# Designing a nanobody against the molybdopterin synthase sulfur carrier subunit

A glycine ends the chain of the molybdopterin synthase sulfur carrier subunit, and in this protein family it carries the sulfur used to build the molybdenum cofactor. The target here is that subunit from Cyanophyceae, and the site takes in its tail along with neighboring loops, strands and part of a helix. The binder is a 112-residue nanobody.

Target sequence: MSAPLQITIKLFAIYQETYGTEVLHWQVAPGSTVMDVFQRILSEHPSLAEWQAVTRFGVNLEFVSPETVLQEGDEVVLIPPVSGG

Starting nanobody: EVQLVESGGGLVQAGGSLRLSCVASGITISDNLMAWYRQPPGNERDWVATIVEKMTLYADSVKGRFTVSRDNAKNTLYLQMNSLEPEDTATYYCWDDDHKIWGQGTLVTVSS

This is the structural model for those sequences.
């Protein structure tokens, strides 16, 4: 069977505040997408759903679509708009 | 001790350019999420641009005209504003997300 992928998720703003950390180290199934990562975040913290429509996604310092398939060692970032305060 | 100080604002004619600076002291601003906001007279603060590491985002109203950048050696965030319009008149603020702090603002007035 295929080994799971190791990915890093860097957290900022509301995501960092909600998780209480700057980074997550996750294993995901091969073929997982950026949206799959975000859906797991929402399952763990449903209150973050209100930020979904305004969050931009990056992989390895490039903005990507949510349908982007992840690779071993990818660094995923979630970038919401910054609220004033 | 920890602060952000904006500068570079002023009066400029429509179509002109300004470069705003936001100098950080007491903190290092290498890869943190930082942003520019603006507050037009009598209105709420609006998001303008965000930089995180090398990635940049812009509000639709400024896309193509404004460029956010960062000089880590000078601990300074910049906003290059080109093709200024009267609607860009506002007090501009920088924000550092790691430390949850605002600068004091710099006023930009764009005359027709």
């Amino acid at each position: 069977m295929s080994a799971p992928l190791q990915i890093t998720i860097k957290l900022f703003a509301i995501y960092q505040e909600t998780y209480g950390t700057e980074v997550l180290h996750w294993q995901v199934a091969p073929g997982s997408t950026v949206m799959d990562v975000f859906q797991r975040i929402l399952s763990e913290h449903p209150s973050l759903a209100e930020w979904q429509a305004v969050t931009r996604f990056g992989v390895n310092l490039e903005f990507v679509s949510p349908e982007t398939v992840l690779q071993e060692g990818d660094e995923v970032v979630l970038i919401p708009p910054v609220s004033g305060g | 001790e920890v602060q952000l100080v904006e500068s570079g604002g002023g009066l400029v004619q429509a179509g002109g350019s300004l470069r705003l600076s936001c100098v950080a002291s007491g903190i290092t601003i290498s890869d943190n999420l930082m942003a520019w906001y603006r507050q037009p007279p009598g209105n709420e603060r609006d998001w303008v641009a965000t930089i995180v590491e090398k990635m940049t985002l812009y509000a639709d109203s400024v896309k193509g005209r404004f460029t956010v950048s960062r000089d880590n050696a000078k601990n300074t965030l910049y906003l290059q504003m080109n093709s200024l319009e009267p609607e860009d008149t506002a007090t501009y603020y920088c924000w550092d997300d790691d430390h949850k702090i605002w600068g004091q603002g710099t006023l930009v007035t764009v005359s027709s």

All structures and binding outcomes here are computed, and none is measured. Residues are numbered sequentially along each chain, not by an antibody scheme. Each step makes one replacement in the incumbent, the best nanobody so far.

At the start, the binder's CDR2 loop lies against target F12, L61, F63 and I79. Its CDR3 loop meets target A13 and E17, while residues from CDR1, CDR3 and the framework gather around V82 in the target's tail.

## L57P

Binder L57, in CDR2, rests against target R56 and F63. If you try L57P, what outcome for binding would you anticipate?

A decline is predicted. The variant has no reliable modelled position on the target, so contacts cannot explain the result. Proline may distort the backbone as well as shorten the side chain's reach. L57 stays.

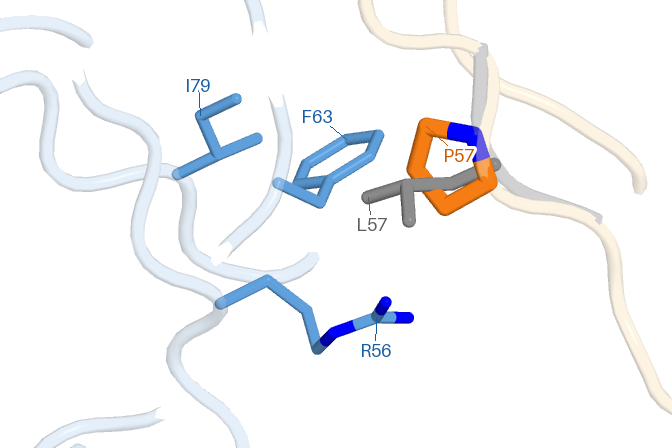
L57P laid onto the earlier design's pose, with the old side chain gray, the new one orange and target R56, F63 and I79 blue. Only one of the repeated predictions is pictured each time, with dashes for its possible hydrogen bonds; the text counts only contacts that most of the models share.

## M55I

Binder M55, also in CDR2, lies among target L61, E62, F63, V77 and I79. Does the M55I variant outperform the incumbent at binding?

No, it is predicted to underperform. Its placement is too uncertain to give new contacts. Isoleucine is also hydrophobic, but it branches near the backbone and may not fit where flexible methionine does. M55 is kept.

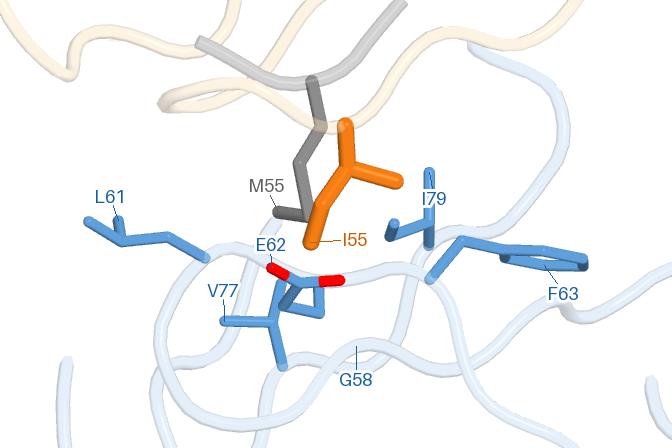
M55I among target G58, L61, E62, F63, V77 and I79.

## E53L

In CDR2, binder E53 forms a salt bridge with target K10 and touches L61, while sitting near the like charge of target E75. What's the likely effect of E53L?

A large gain in predicted binding, and this variant becomes the incumbent. Leucine lies against target F12 and L61. Elsewhere, binder M55 loses touch with target V77, and binder K100 keeps only its salt bridge to target E17. Covering nonpolar surface and removing the repulsion from E75 probably outweigh the lost bridge to K10.

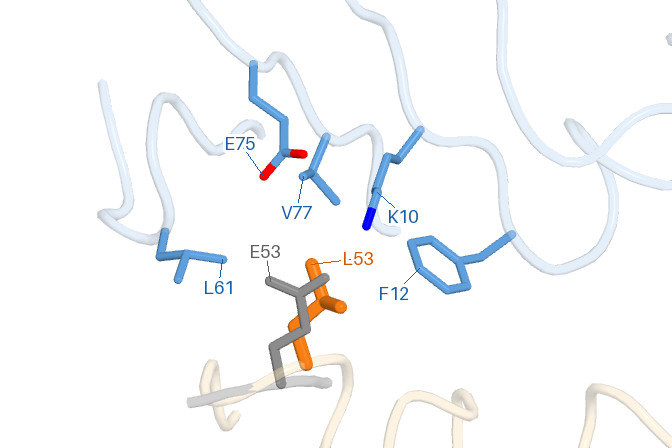
E53L with target K10, F12, L61, E75 and V77.

## L57Q

Binder L57 still leans on target R56 and F63. What would you expect for binding from L57Q?

A computed decline, so leucine remains. Glutamine keeps the contact with F63 and makes a hydrogen bond to R56. That bond apparently does not repay the loss of leucine's nonpolar packing, perhaps because both polar partners must give up water to form it.

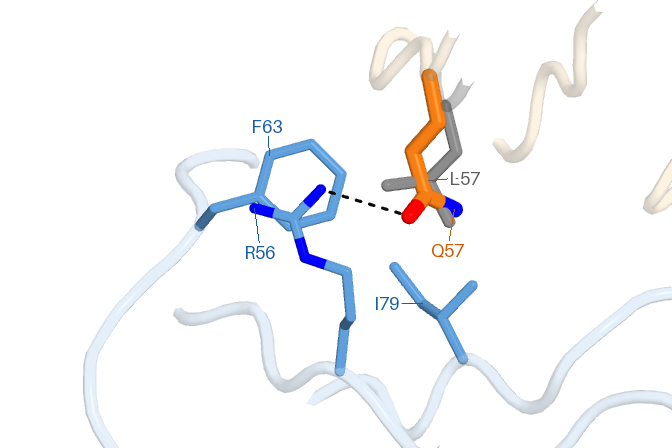
L57Q beside target R56, F63 and I79.

## V52N

Binder V52, in CDR2, sits against target F12 and I79. Does V52N bind better than the incumbent?

No, it is predicted to do far worse, and valine stays. No dependable arrangement of the complex emerges. Asparagine is close to valine in size, so the likely trouble is polarity: these two hydrophobic side chains offer an amide no hydrogen bonds.

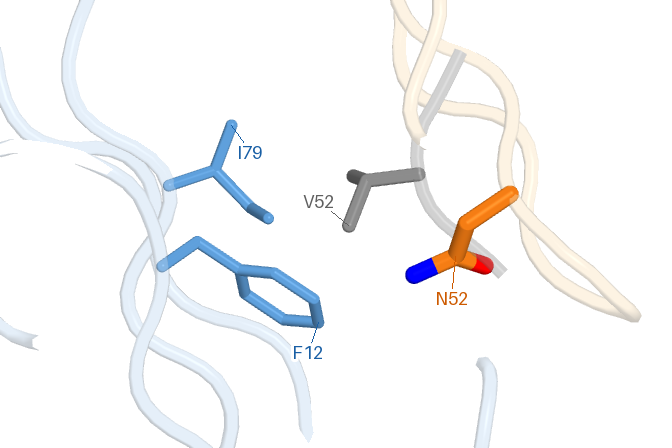
V52N with target F12 and I79.

## M55N

In the incumbent, binder M55 touches target G58, L61, E62, F63 and I79. What is M55N likely to do?

It brings a large loss in predicted binding and is dropped. The modelled complex is too uncertain to show what asparagine touches. A short, polar side chain probably cannot fill the mostly nonpolar space that methionine occupies.

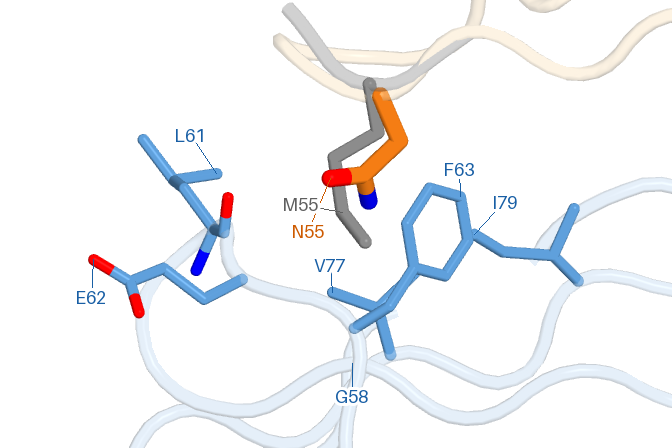
M55N laid onto the earlier design's pose, among target G58, L61, E62, F63, V77 and I79.

## L57F

The partners of binder L57, target R56 and F63, both have flat groups that can stack with a ring. If you try L57F, what would you anticipate?

A decline in predicted binding. Phenylalanine keeps both partners and reaches target I79, but binder M55 loses its contact with target E62. The bulkier ring may disturb the fit of neighboring CDR2 residues, and L57 is retained.

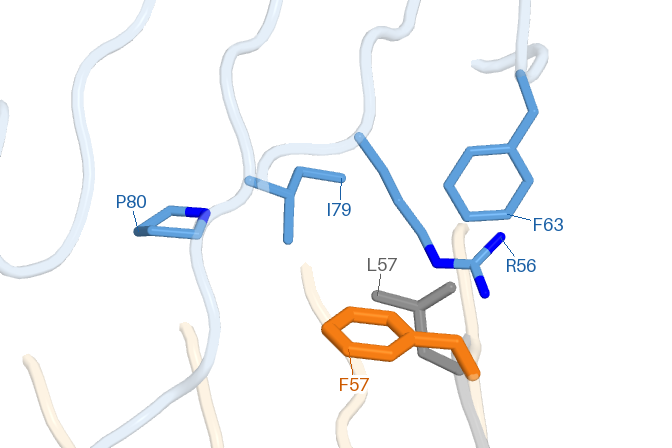
L57F near target R56, F63, I79 and P80.

## K100M

Binder K100, in CDR3, makes a salt bridge with E17 on the target's helix. Does K100M outperform the incumbent?

No, it underperforms in the prediction, and lysine stays. Methionine only grazes E17. Binder D97 no longer sits close to that like charge, but any relief seems too small to make up for the missing salt bridge.

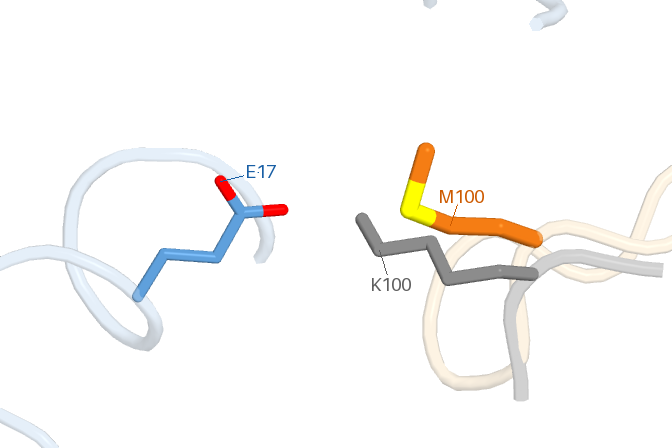
K100M opposite target E17.

## L53Y

Binder L53 covers parts of target F12 and L61. What's the likely effect of L53Y?

A loss in modelled binding. Tyrosine hydrogen-bonds to target K10 and still touches L61, but gives up F12. Leucine's compact nonpolar shape seems to suit this spot better than a large ring with a polar tip, and it is kept.

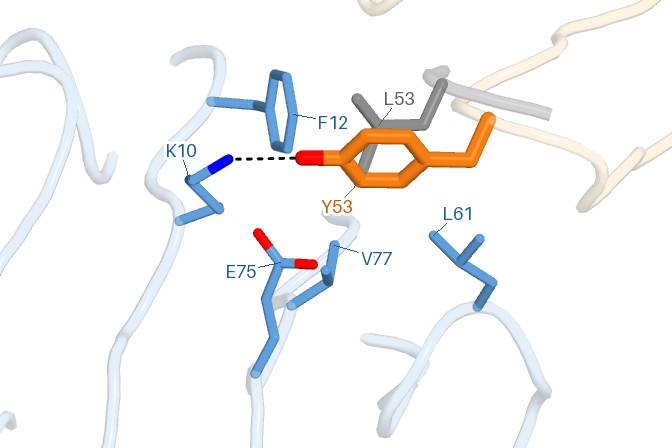
L53Y with target K10, F12, L61, E75 and V77.

## T50S

Binder T50, in CDR2, only brushes target V82. What outcome would you anticipate from T50S?

Essentially no change in predicted binding, so T50 stays. Serine is just as marginal a partner for V82. Elsewhere, binder Y37 gains contact with target G84, and binder D97 trades its packing against target A13 for hydrogen bonds to target S83. These shifts bring no net benefit, and threonine's methyl group appears dispensable.

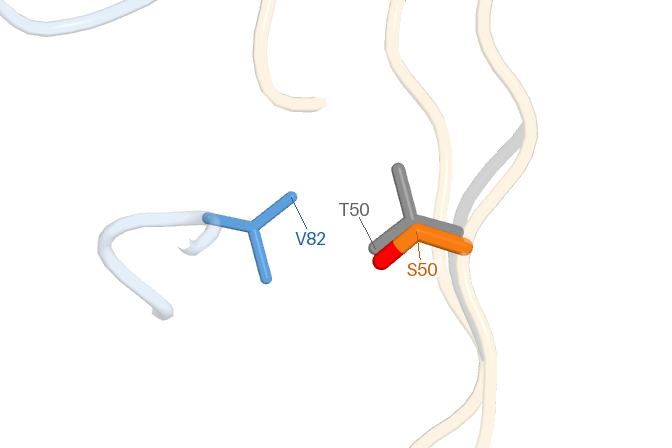
T50S near target V82.

## T50V

Binder T50 has only that glancing contact with target V82, and valine would swap its hydroxyl for a methyl group. Does T50V beat the incumbent?

No, its computed binding is worse, and it is set aside. Valine does settle against V82, so the contacts do not explain the loss. The hydroxyl shared by threonine and serine may serve a purpose within the nanobody.

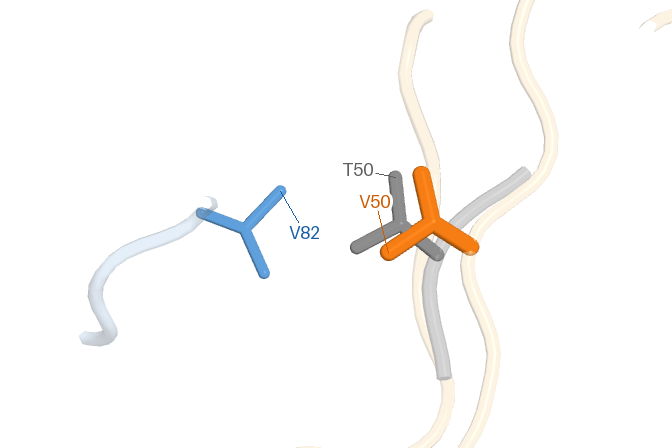
T50V near target V82.

## T56S

Binder T56, in CDR2, makes only faint contact with target F63. What is T56S likely to do?

No real change is predicted, and the incumbent stands. Serine skims F63 much as threonine does, which suggests that this side chain adds little to the interface.

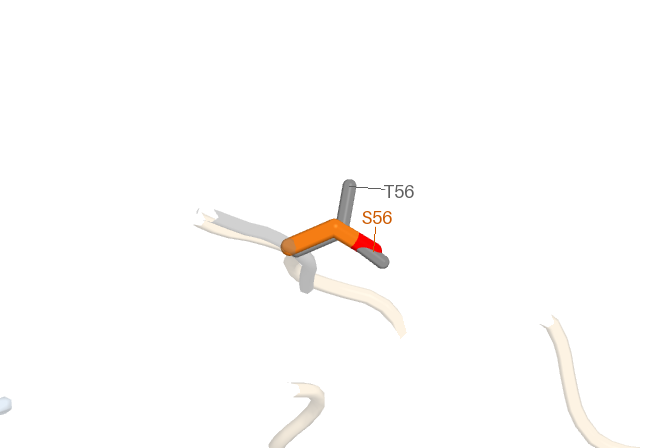
T56S, with no target residue close enough to be drawn.

## D98Y

Binder D98, in CDR3, scarcely reaches target F12. If you try D98Y, what would you expect for binding?

A predicted improvement, which is carried forward. Tyrosine lies against target Q16 and E22 and makes a hydrogen bond to E22. The replacement also removes a negative charge from a loop facing acidic target residues. That alone could account for the gain, so the new contacts cannot simply be given the credit.

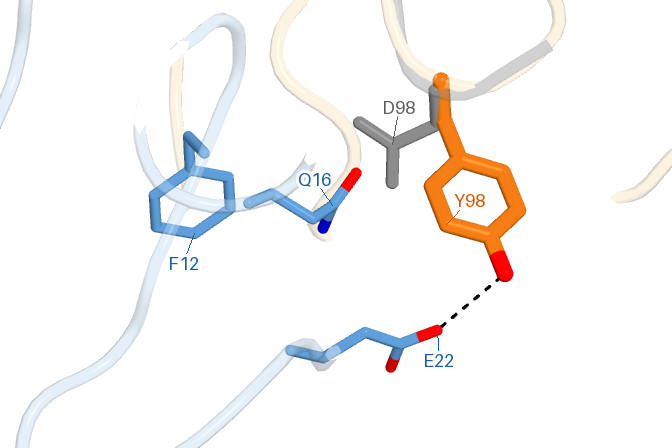
D98Y with target F12, Q16 and E22.

## L33M

Binder L33, in CDR1, touches both target F12 and V82. Does the L33M variant outperform the incumbent?

Yes, it is predicted to bind better, and it takes over. Methionine keeps both contacts and adds target P80, while binder A35 now meets target V82. The longer, more flexible side chain probably molds more closely to the nonpolar surface at the base of the tail.

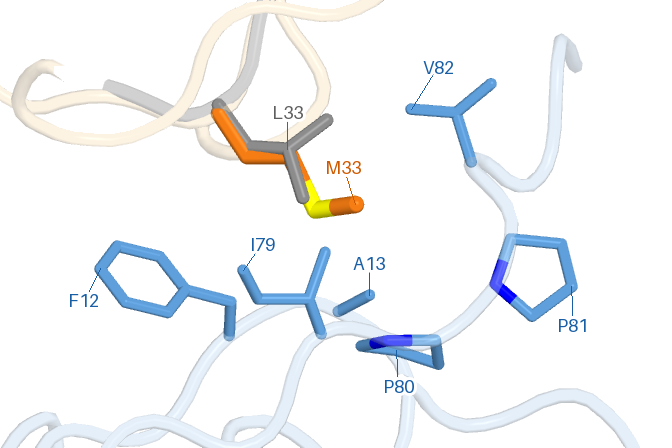
L33M among target F12, A13, I79, P80, P81 and V82.

## D97E

In the incumbent's CDR3, D97 touches target A13, hydrogen-bonds to the backbone and side chain of target S83, and lies near the like charge of target E17. What's the likely effect of D97E?

A gain in computed binding, making this the new incumbent. Glutamate preserves those interactions and also packs against target V82 and S83. Since the charge is unchanged and still near E17, the benefit probably comes from the added reach of one methylene group.

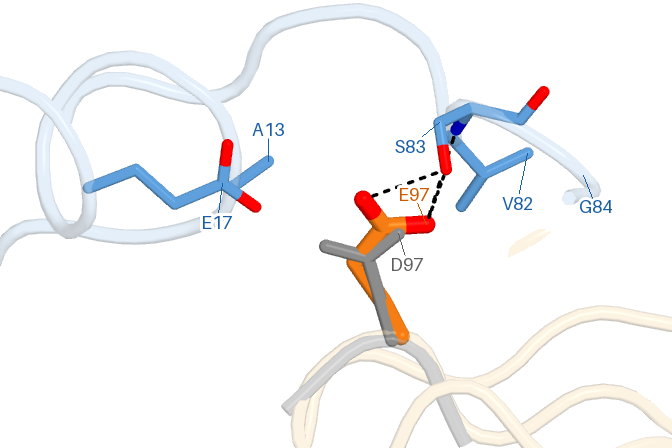
D97E with target A13, E17, V82, S83 and G84.

## M55W

Binder M55 remains nestled among target G58, L61, E62, F63 and I79. What outcome would you anticipate from M55W?

A steep decline in predicted binding, so methionine stays. Tryptophan touches all the same residues plus target V77, but binder L53 loses contact with target L61. The rigid double ring may be too large for the space, pushing its neighbor out of place.

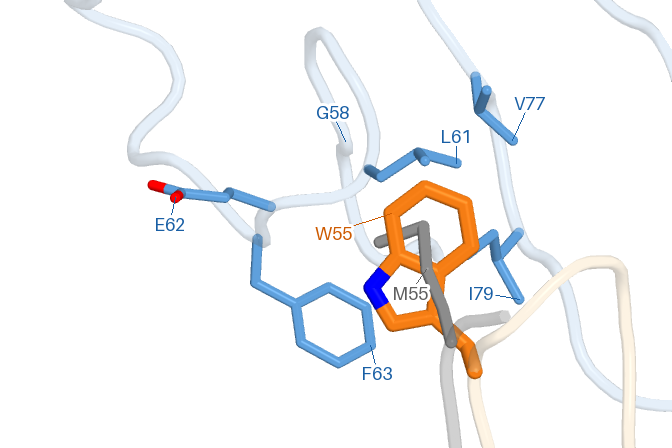
M55W among target G58, L61, E62, F63, V77 and I79.

## Y98L

Binder Y98 rests on target Q16 and E22, with a hydrogen bond to the latter. Does Y98L outperform the incumbent?

No, the two are predicted to perform alike, and tyrosine is kept. Leucine has only a light touch on Q16 and none on E22, which suggests that the hydrogen bond is worth little.

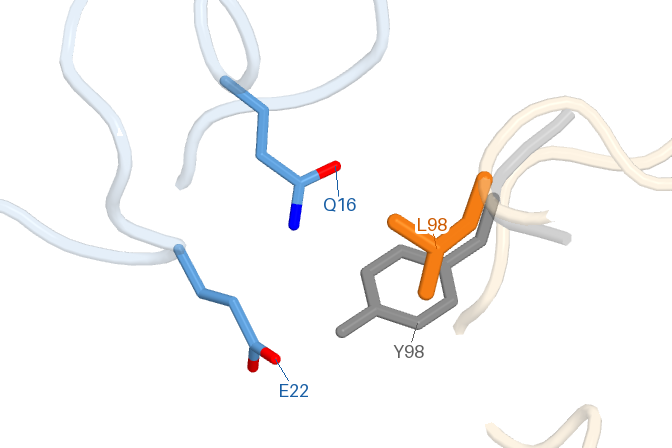
Y98L beside target Q16 and E22.

## Y98A

Alanine would remove the whole ring through which binder Y98 meets target Q16 and E22. What's the likely effect of Y98A?

No real change in predicted binding, so the incumbent holds. Alanine makes no lasting contact with the target. With tyrosine, leucine and alanine performing alike, the earlier gain here most plausibly comes from losing aspartate.

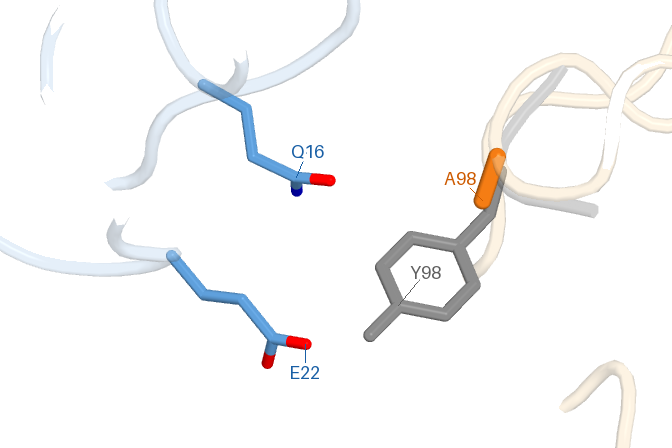
Y98A beside target Q16 and E22.

## L53W

Binder L53 now lies against target K10, F12, L61 and V77. If you try L53W, what would you anticipate?

A decline in modelled binding, and leucine remains. Tryptophan keeps target K10, F12 and L61 but exchanges nonpolar V77 for charged E75, while binder Y98 loses its hold on target E22. As with tyrosine at position 53, a large ring probably fits less well than leucine.

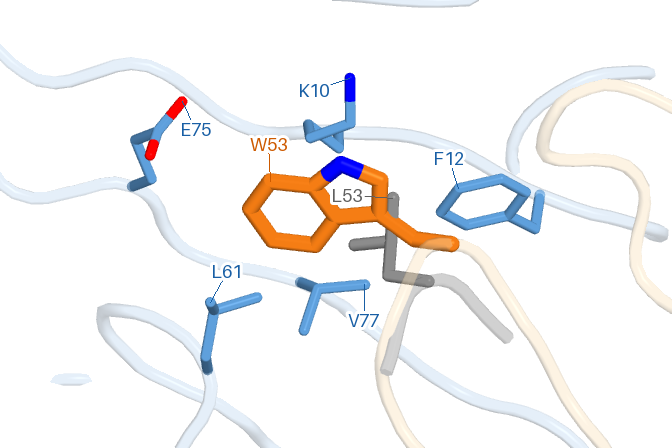
L53W with target K10, F12, L61, E75 and V77.

## The resulting design

The best design carries L33M, E53L, D97E and D98Y. It is predicted to bind far better than the starting nanobody, and its interface is modelled with confidence.

Final sequence: EVQLVESGGGLVQAGGSLRLSCVASGITISDNMMAWYRQPPGNERDWVATIVLKMTLYADSVKGRFTVSRDNAKNTLYLQMNSLEPEDTATYYCWDEYHKIWGQGTLVTVSS

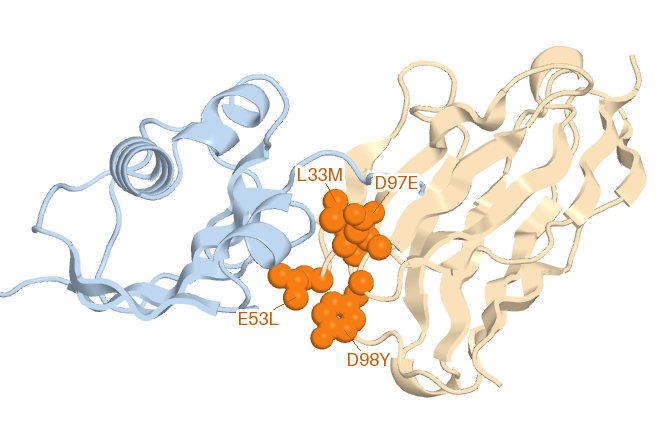
The whole final complex, with the target pale blue, the binder pale orange and the side chains that differ from the start as orange spheres.

## What does this target want from a binder?

The predictions favor medium-sized hydrophobic side chains over the target patch formed by F12, L61, F63 and I79. In the binder's CDR2, that means valine at 52, leucine at 53, methionine at 55 and leucine at 57. Leucine in place of glutamate at 53 gives the largest predicted gain, while 52 and 55 suffer the largest losses.

Along the target's tail, the predictions favor a little more reach: methionine at binder position 33 against target P80 and V82, and glutamate at 97 against target V82 and S83. Binder Y37, W95 and W102 also line the tail, though no step tests them. Near the target's acidic E17 and E22, the preference is for lysine at binder position 100 and an uncharged residue, large or small, at 98. Serine can stand in for threonine at 50 or 56, but valine at 50 is disfavored.

The predictions argue against aromatic rings at binder positions 53, 55 and 57, polar amides at 52, 55 and 57, isoleucine at 55 and proline at 57. On this surface they favor a side chain of matching size and polarity over one that merely adds a contact or a hydrogen bond.